A tyrosine is the landmark of this site: a flat aromatic ring that can stack against greasy side chains, with a hydroxyl that can hydrogen-bond. Around it on the target lie isoleucines and a valine, which favor oily partners, and a scatter of acids and lysines, which favor opposite charges. A short loop containing a proline closes one edge. The target is a two-component response regulator from Allomuricauda, one of a family of bacterial signaling proteins typically switched by phosphorylation of an aspartate.

Target sequence: MPKVKKLKSVLLIDDDEVTNYINTIILKKAGCFQEIHAYRDGRAALNFLSELIEKRKQLPEILLLDVNMPKMSGWEFMEEYGQLDRHYLQHTMVIMLSMSLNPDDQLKLVEYDLVKGFKNKPLSEETVHGLVEEYLLNKESHQS

The binder is a 64-residue minibinder with three helices facing the target.

Starting binder sequence: MSEEIKKKIYDYAREVAEAVINGNYKEKAPEIMEKVLKLSENGSDEPIKLYRKMLLDLLKRLDQ

Predicted complex (target, then binder):
Amino acid sequence: MPKVKKLKSVLLIDDDEVTNYINTIILKKAGCFQEIHAYRDGRAALNFLSELIEKRKQLPEILLLDVNMPKMSGWEFMEEYGQLDRHYLQHTMVIMLSMSLNPDDQLKLVEYDLVKGFKNKPLSEETVHGLVEEYLLNKESHQS
Amino acid sequence: MSEEIKKKIYDYAREVAEAVINGNYKEKAPEIMEKVLKLSENGSDEPIKLYRKMLLDLLKRLDQ
Repeated sequence: MPKVKKLKSVLLIDDDEVTNYINTIILKKAGCFQEIHAYRDGRAALNFLSELIEKRKQLPEILLLDVNMPKMSGWEFMEEYGQLDRHYLQHTMVIMLSMSLNPDDQLKLVEYDLVKGFKNKPLSEETVHGLVEEYLLNKESHQS
Repeated sequence: MSEEIKKKIYDYAREVAEAVINGNYKEKAPEIMEKVLKLSENGSDEPIKLYRKMLLDLLKRLDQ
């Protein structure tokens, strides 16, 4: 029987220090990732991703991205993220984090096919486990 | 701000920090935030700022 699978890493991007730290603890407790990368600055996160691509390393399987960041919004981040090397982007499930649902944000989901959905803040272990299950199911469905 | 109020804020921050560790943060945090808000006078955000600072400090200690 195979052991319980862990994903390699998750990337969390949220400018709020308290929320970022709490979500990091929740991600650790969920036990689904070998590495957790947390950034408070969208530019710094883009630099991290670009560095991984230069080293020909896999990007994090799950990206949790706050919509409302003051210097670079989550949608502005997605504009630059979408210009990165597409061969690396295909293995990442991007989930936007939001305090509330907004009809305009729903329209942006259609516009940004790299974004797979929204989750409310704050995170929970149940939410994290569900995202990992969704990631694994999507990976299996594309094998045909 | 009185020492009594600071003690209440610390206790609230500890409650939420423990909830993060125990996995019930989602249920506990809104309840505690309302209590912290009630400590504010004349719209002051000092209790909220102190609460958030204490919470972060507590979480960093528990994460060691």

The structures here are computed, and so is every verdict of better, poorer or unchanged; nothing has been measured.

The tyrosine is target Y21. In the starting model, binder helix 3 covers it with L56, L59, K60 and D63, while R52 pairs with target D16 and L55 rests on target V18. Binder helix 1 brings V20 to target I22 and I25, and helix 2 brings Y25 and K26 to the loop at target P122. Each mutant below is compared with the best design so far, which at first is this one.

The first mutant carries one edit, I21E, at the end of binder helix 1. It is a poorer predicted binder, and the best design so far stands. I21 gives a backbone hydrogen bond to target K29; with E21, the model has no placement for the residue that can be trusted. The contacts do not explain the drop, since glutamate also has a backbone to offer and its charge is opposite to that of K29.

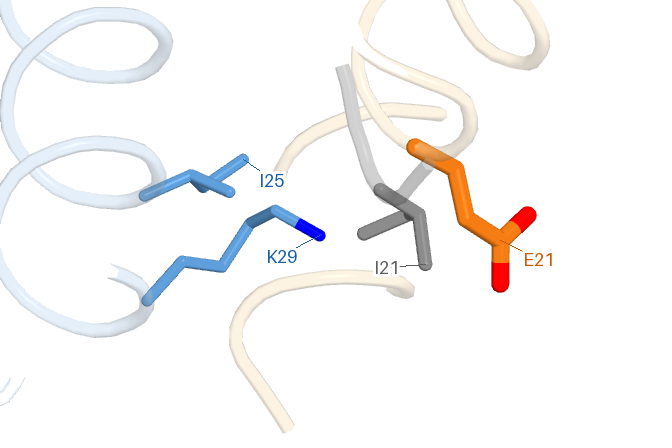
Close-up of I21E, with the old side chain in gray, the new one in orange and target residues I25 and K29 in blue. These views use one predicted model apiece and draw its polar contacts as dashes; the text goes by what most predictions agree on, which may be fewer bonds.

The second mutant combines Y25F, L56I and K60W, and it too is a poorer predicted binder, so none of the three is kept. Before the edits, binder Y25 packs against target I22 and P122, L56 covers target E17, V18 and Y21, and K60 pairs its charge with target E17 while lying along Y21. Afterward none of these positions is placed reliably. Tryptophan cannot replace lysine's positive charge, which may matter, but three edits made together cannot be told apart.

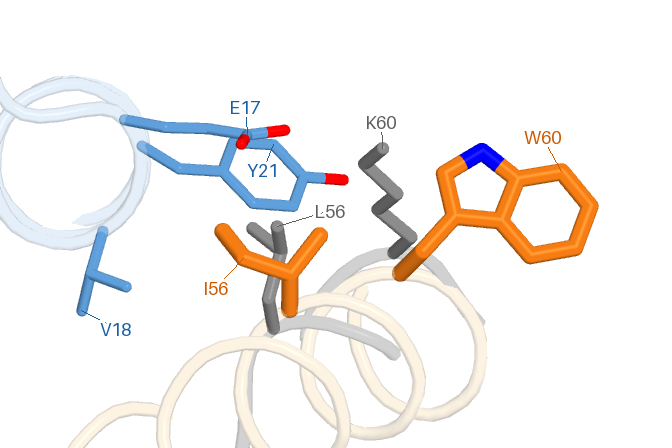
Close-up of L56I and K60W beside target residues E17, V18 and Y21.

L59F, a single edit in the middle of binder helix 3, makes a far poorer predicted binder. The best design so far keeps L59, which nestles against target Y21, I22 and I25. The phenylalanine is just as oily, yet its modelled position is not dependable. Because greasiness is preserved, the likelier problem is size: the larger ring may not fit where leucine does.

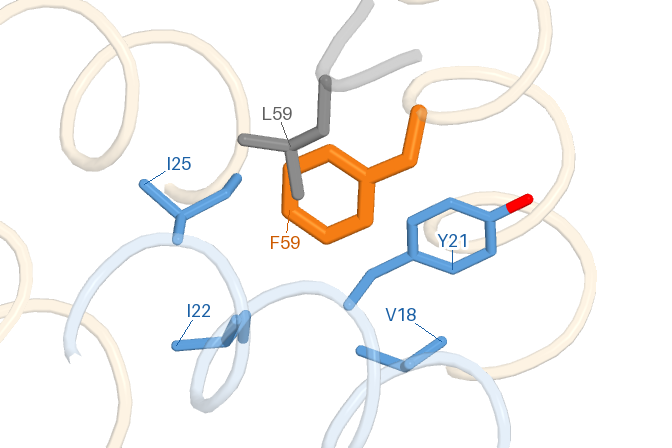
Close-up of L59F beside target residues V18, Y21, I22 and I25.

With Y25K alone, on binder helix 2, the mutant is a poorer predicted binder and the edit is dropped. Tyrosine here lays its ring on target I22 and P122, and no reliable arrangement replaces that once lysine takes over. A plausible reason is that a charged, flexible chain is a weak partner for an isoleucine and a proline.

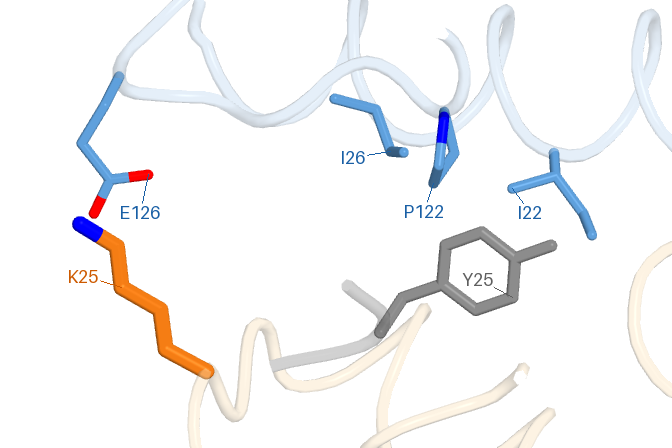
Close-up of Y25K, laid onto the earlier design's pose, with target residues I22, I26, P122 and E126.

I21R and L55F come together in a mutant that is a far poorer predicted binder; neither goes forward. I21 had supplied its backbone hydrogen bond to target K29, and L55 had packed on target V18. Both new residues lack a trustworthy pose. Arginine does bring a positive charge toward the positive K29, which could hurt, though the pair of edits leaves open how much each one costs.

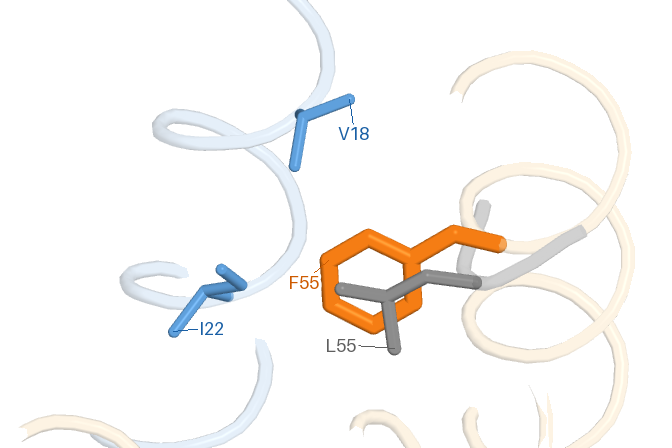
Close-up of L55F beside target residues V18 and I22.

The mutant with I21L, K26E and L55A comes out level with the best design so far as a predicted binder, and the earlier design is retained. L21 keeps the backbone hydrogen bond to target K29. E26 still touches target P122 and adds S124, whereas A55 no longer holds a steady contact with V18. It may be that small gains and losses cancel, but the grouping cannot show it.

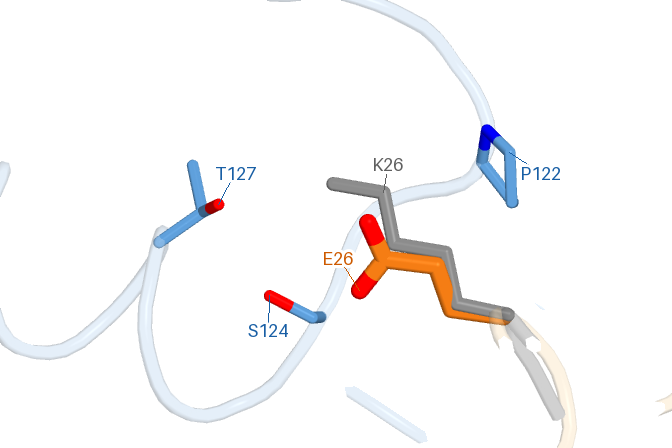
Close-up of K26E beside target residues P122, S124 and T127.

I21L appears again, now with K60R, and this mutant is neither better nor poorer as a predicted binder, to within a small margin. The best design so far is unchanged. L21 repeats the backbone hydrogen bond to target K29, and R60 does everything K60 did: a salt bridge with target E17 and packing on Y21. Arginine and lysine share a positive charge and a long chain, which fits the even result.

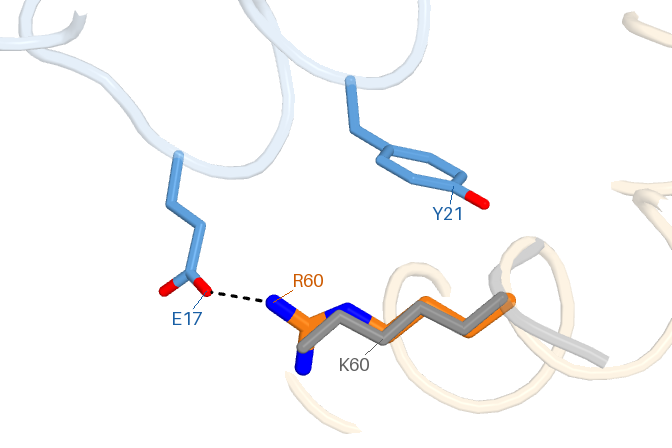
Close-up of K60R beside target residues E17 and Y21.

K26A, a single edit on binder helix 2, gives a better predicted binder, and A26 is carried forward. The lysine had lain against target P122; the alanine instead sits against the neighboring S124. Elsewhere, binder D63 gives up its salt bridge with target K28, so the gain does not come from a longer list of contacts. One inference is that a long charged chain earns little beside a proline, and a small one suits the spot.

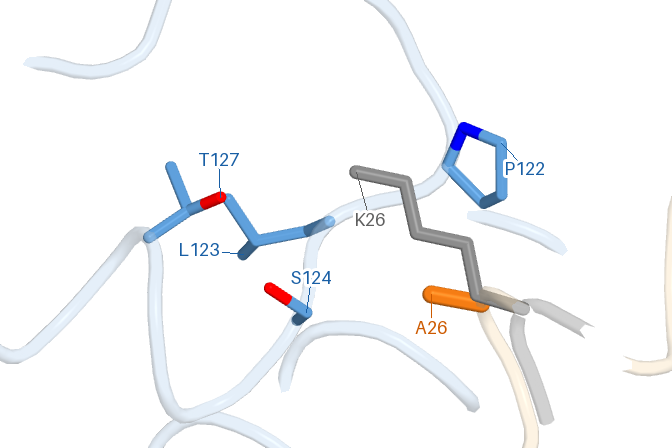
Close-up of K26A beside target residues P122, L123, S124 and T127.

Built on that design, the mutant with V20Q, G23A and K60L is a far poorer predicted binder, and its edits are discarded. V20 had packed on target I22 and I25, G23 had only grazed K29 and E125, and K60 had bridged to E17 and covered Y21. None of the replacements has a dependable pose. Q20 puts a polar group opposite two isoleucines and L60 gives up a charge; either could contribute, and the result cannot say which.

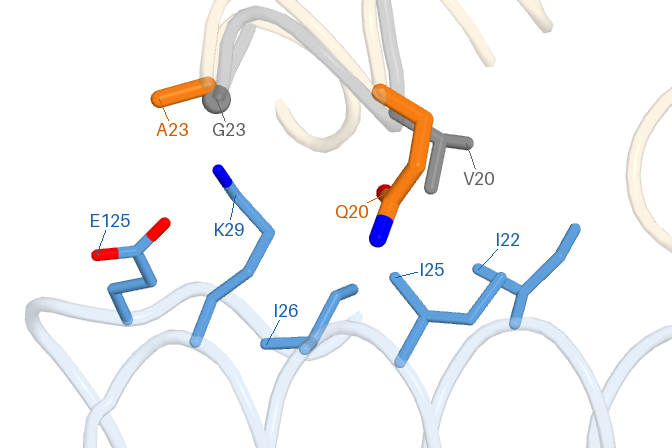
Close-up of V20Q and G23A, laid onto the earlier design's pose, with target residues I22, I25, I26, K29 and E125.

A26M and K60F together make a far poorer predicted binder, so A26 and K60 both stay. The alanine had rested on target S124, and the lysine had served both E17 and Y21. In the mutant neither new side chain is confidently positioned. Phenylalanine could still stack on a tyrosine but cannot answer the acid, a possible cost that is entangled here with the bulkier methionine.

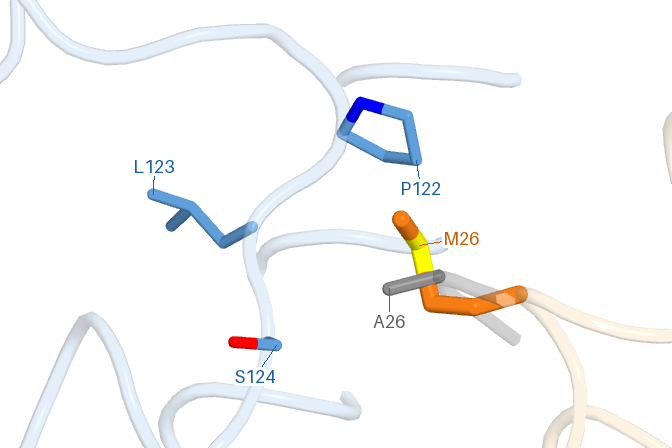
Close-up of A26M beside target residues P122, L123 and S124.

L56K is a lone edit on binder helix 3, and it yields a far poorer predicted binder. The leucine, which is kept, spans target E17, V18 and Y21; the lysine has no pose worth trusting. Lysine could in principle attract E17, but it probably pays for placing a charge against the oily V18 and the tyrosine ring.

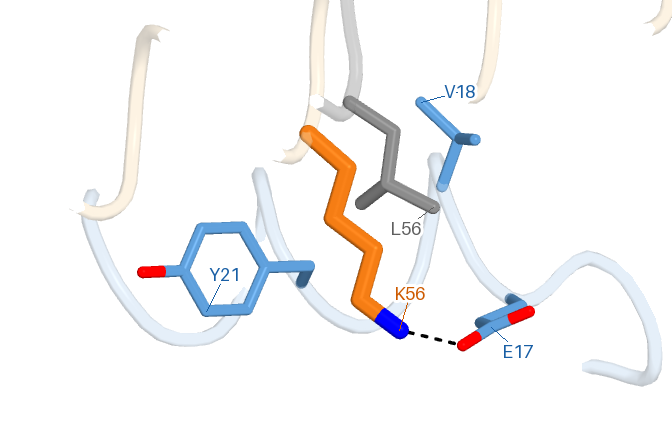
Close-up of L56K beside target residues E17, V18 and Y21.

K6E and I21F, both on binder helix 1, give a better predicted binder and together enter the best design so far. Residue 6 has no steady contact with the target before or after. F21 retains the backbone hydrogen bond to target K29 and adds packing on I25. That new greasy contact is a reasonable source of the gain, although K6E has not been tested apart from it.

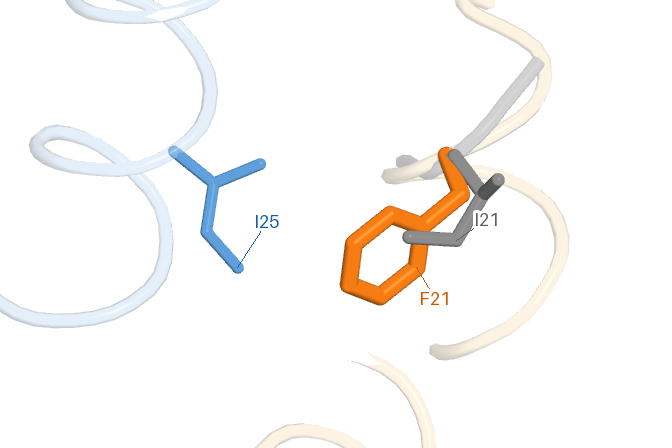
Close-up of I21F beside target residue I25.

N24K, L58F and L59A arrive as a set, and the mutant is a better predicted binder; all three are carried forward. Residues 24 and 58 hold no steady target contact in either version. L59 had reached target Y21, I22 and I25, while A59 keeps only Y21. In partial exchange, binder L55 now packs on I22 as well. Perhaps the smaller side chain lets its neighbors fit better, but the set does not isolate L59A.

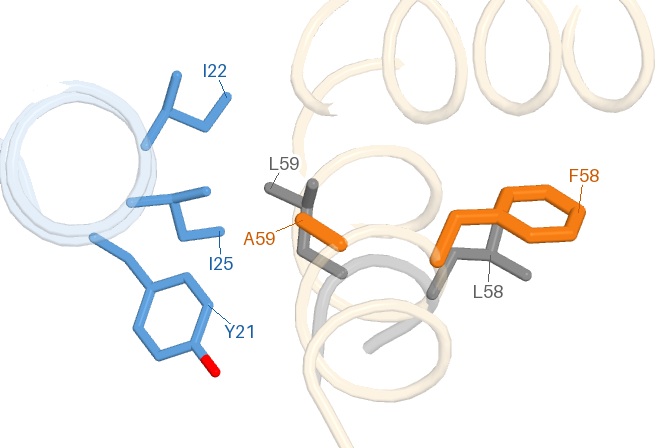
Close-up of L59A and L58F beside target residues Y21, I22 and I25.

Against this updated design, the mutant with F21Y and A26L is a far poorer predicted binder and leaves no edit behind. Y21 on the binder keeps its backbone hydrogen bond to target K29 but loses F21's packing on I25. L26 gains packing on P122, where A26 had only brushed the loop. Meanwhile binder Y25 lets go of target I26, and P30 lets go of P122. The bulkier leucine may be displacing these neighbors, though F21Y could share the blame.

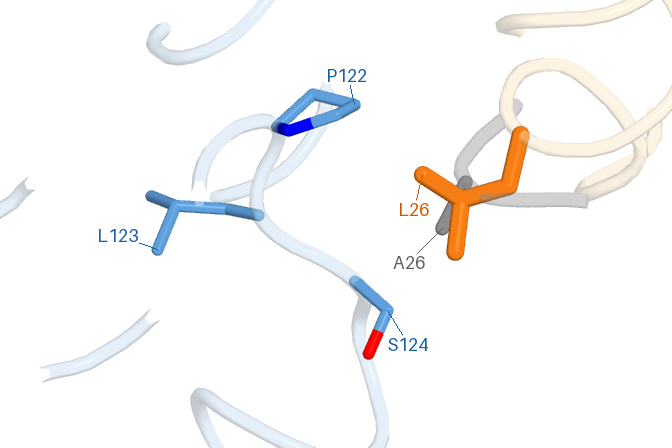
Close-up of A26L beside target residues P122, L123 and S124.

F21V, G23K and A29W make a far poorer predicted binder, and the best design so far is left as it was. F21 had packed on target I25 and hydrogen-bonded through its backbone to K29; G23 had lightly touched E125, and A29 had lightly touched P122. No replacement has a convincing position. Tryptophan is much larger than alanine and may not fit beside the loop, but the combined edits hide its separate effect.

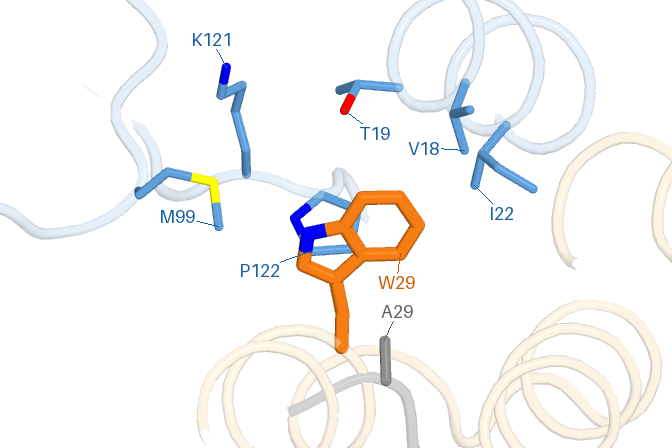
Close-up of A29W beside target residues V18, T19, I22, M99, K121 and P122.

V20Q, F21R and A59T are the edits in a mutant that is a far poorer predicted binder; none is adopted. They replace V20's packing on target I22 and I25, F21's packing on I25 and backbone hydrogen bond to K29, and A59's contact with Y21. All three new residues lack reliable placement. Each is more polar than the one it replaces, a poor match for an isoleucine-rich patch, though the share of each is unknown.

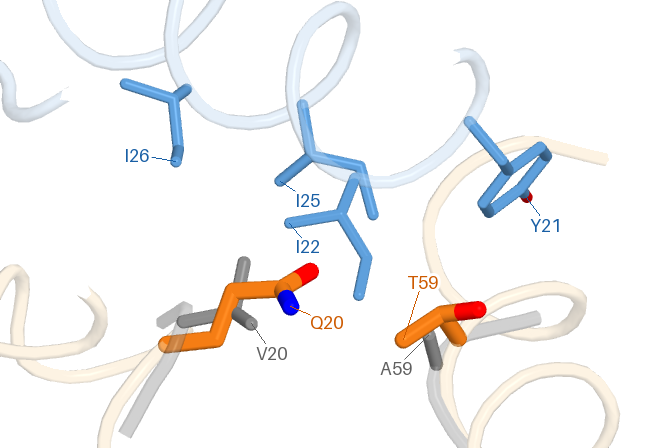
Close-up of V20Q and A59T, laid onto the earlier design's pose, with target residues Y21, I22, I25 and I26.

The pair V20I and A59L produces a far poorer predicted binder, so V20 and A59 remain. Judged only at the edited positions, this is surprising: I20 still packs on target I22 and I25, and L59 regains Y21, I22 and I25. The losses lie elsewhere, as binder P30 leaves P122, L55 leaves I22 and D63 leaves I25. Added bulk may be pushing those neighbors away, with either edit or both responsible.

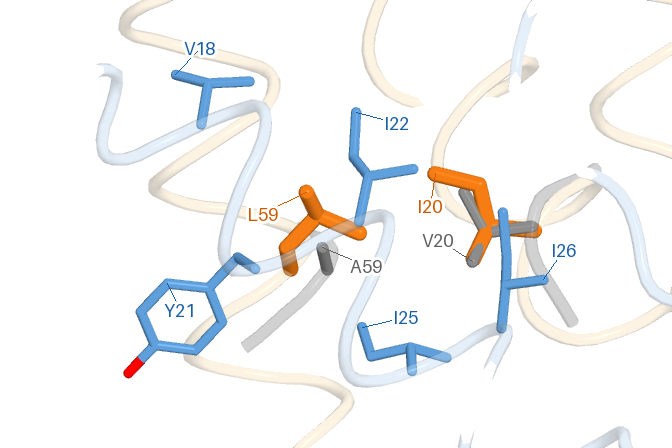
Close-up of V20I and A59L beside target residues V18, Y21, I22, I25 and I26.

A29D, K60F and D63V together give a far poorer predicted binder, and all three are set aside. D29 still only skims target P122. F60 lies on Y21 but has no salt bridge with E17; V63 packs on I25 but gives up both the hydrogen bond and the packing that D63 had with Y21. Losing polar partners while keeping oily ones is a likely cost, not divisible among the three edits.

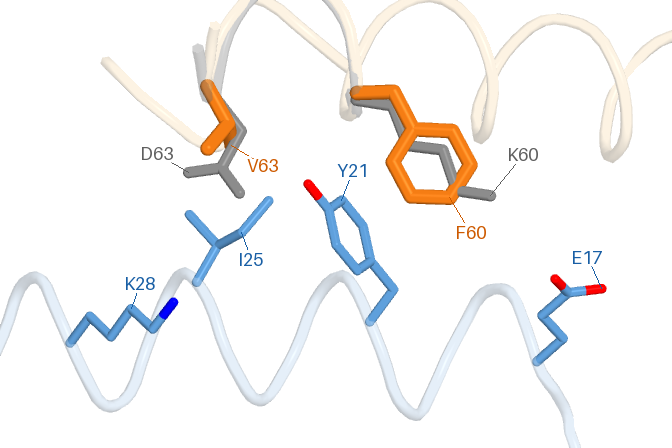
Close-up of D63V and K60F beside target residues E17, Y21, I25 and K28.

A59Q, a single edit, makes a far poorer predicted binder, and A59 is retained. The alanine packs on target Y21; the glutamine has no pose that can be relied on. It is both larger and more polar than alanine, and either property could be unwelcome here.

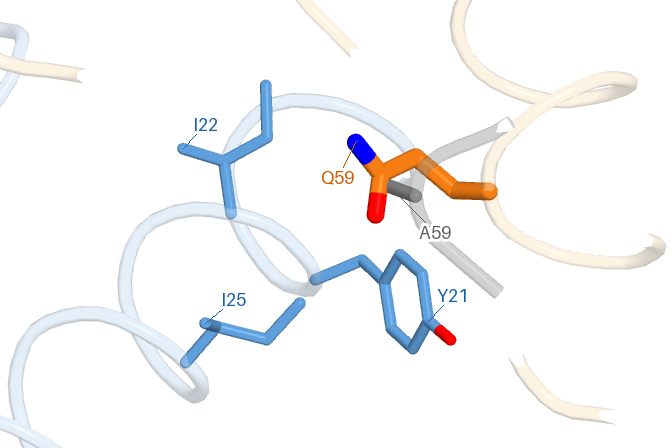
Close-up of A59Q beside target residues Y21, I22 and I25.

The overall best is therefore the design that carries K6E, I21F, N24K, K26A, L58F and L59A. It is a far better predicted binder than the starting design, and its modelled interface is a confident one.

Final binder sequence: MSEEIEKKIYDYAREVAEAVFNGKYAEKAPEIMEKVLKLSENGSDEPIKLYRKMLLDFAKRLDQ

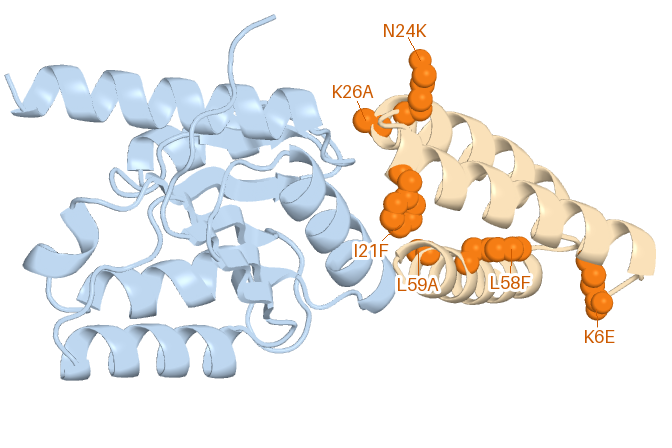
The whole final complex, with the target in pale blue, the binder in pale orange and the side chains that differ from the start as orange spheres.

What this target wants, as far as the predictions go, is a mostly oily surface with a few well-placed polar partners. On binder helix 1, they favor V20 against target I22 and I25, and phenylalanine at 21, which adds I25 to the backbone hydrogen bond with K29. Leucine at 21 is tolerated, while glutamate alone is disfavored; the evidence against arginine, valine and tyrosine there comes only from combined edits.

On helix 2, an aromatic Y25 serves target I22, I26 and P122 better than lysine does. Position 26 favors alanine over the original lysine, and the larger methionine and leucine fare badly, though only in company. P30 also packs on the loop.

On helix 3, L56 should stay greasy, since lysine alone is heavily penalized. L55 adds V18 and I22, but its importance is less certain because alanine was once tolerated in a group. Position 59 calls for care: phenylalanine fails in place of the original leucine, glutamine fails in place of the later alanine, and the benefit of alanine itself was seen only within a set. Position 60 favors a long positive side chain, lysine or arginine, for E17 and Y21; every oily substitute tried there came with other edits and did worse. D63 offers Y21 a hydrogen bond, and R52 pairs with D16, though R52 was never varied.

The predictions thus advise against filling every gap with bulk, putting charge against the isoleucines, or judging a design by its number of contacts: alanine at 26 and 59 touches less than what it replaced, yet both belong to the best predicted design.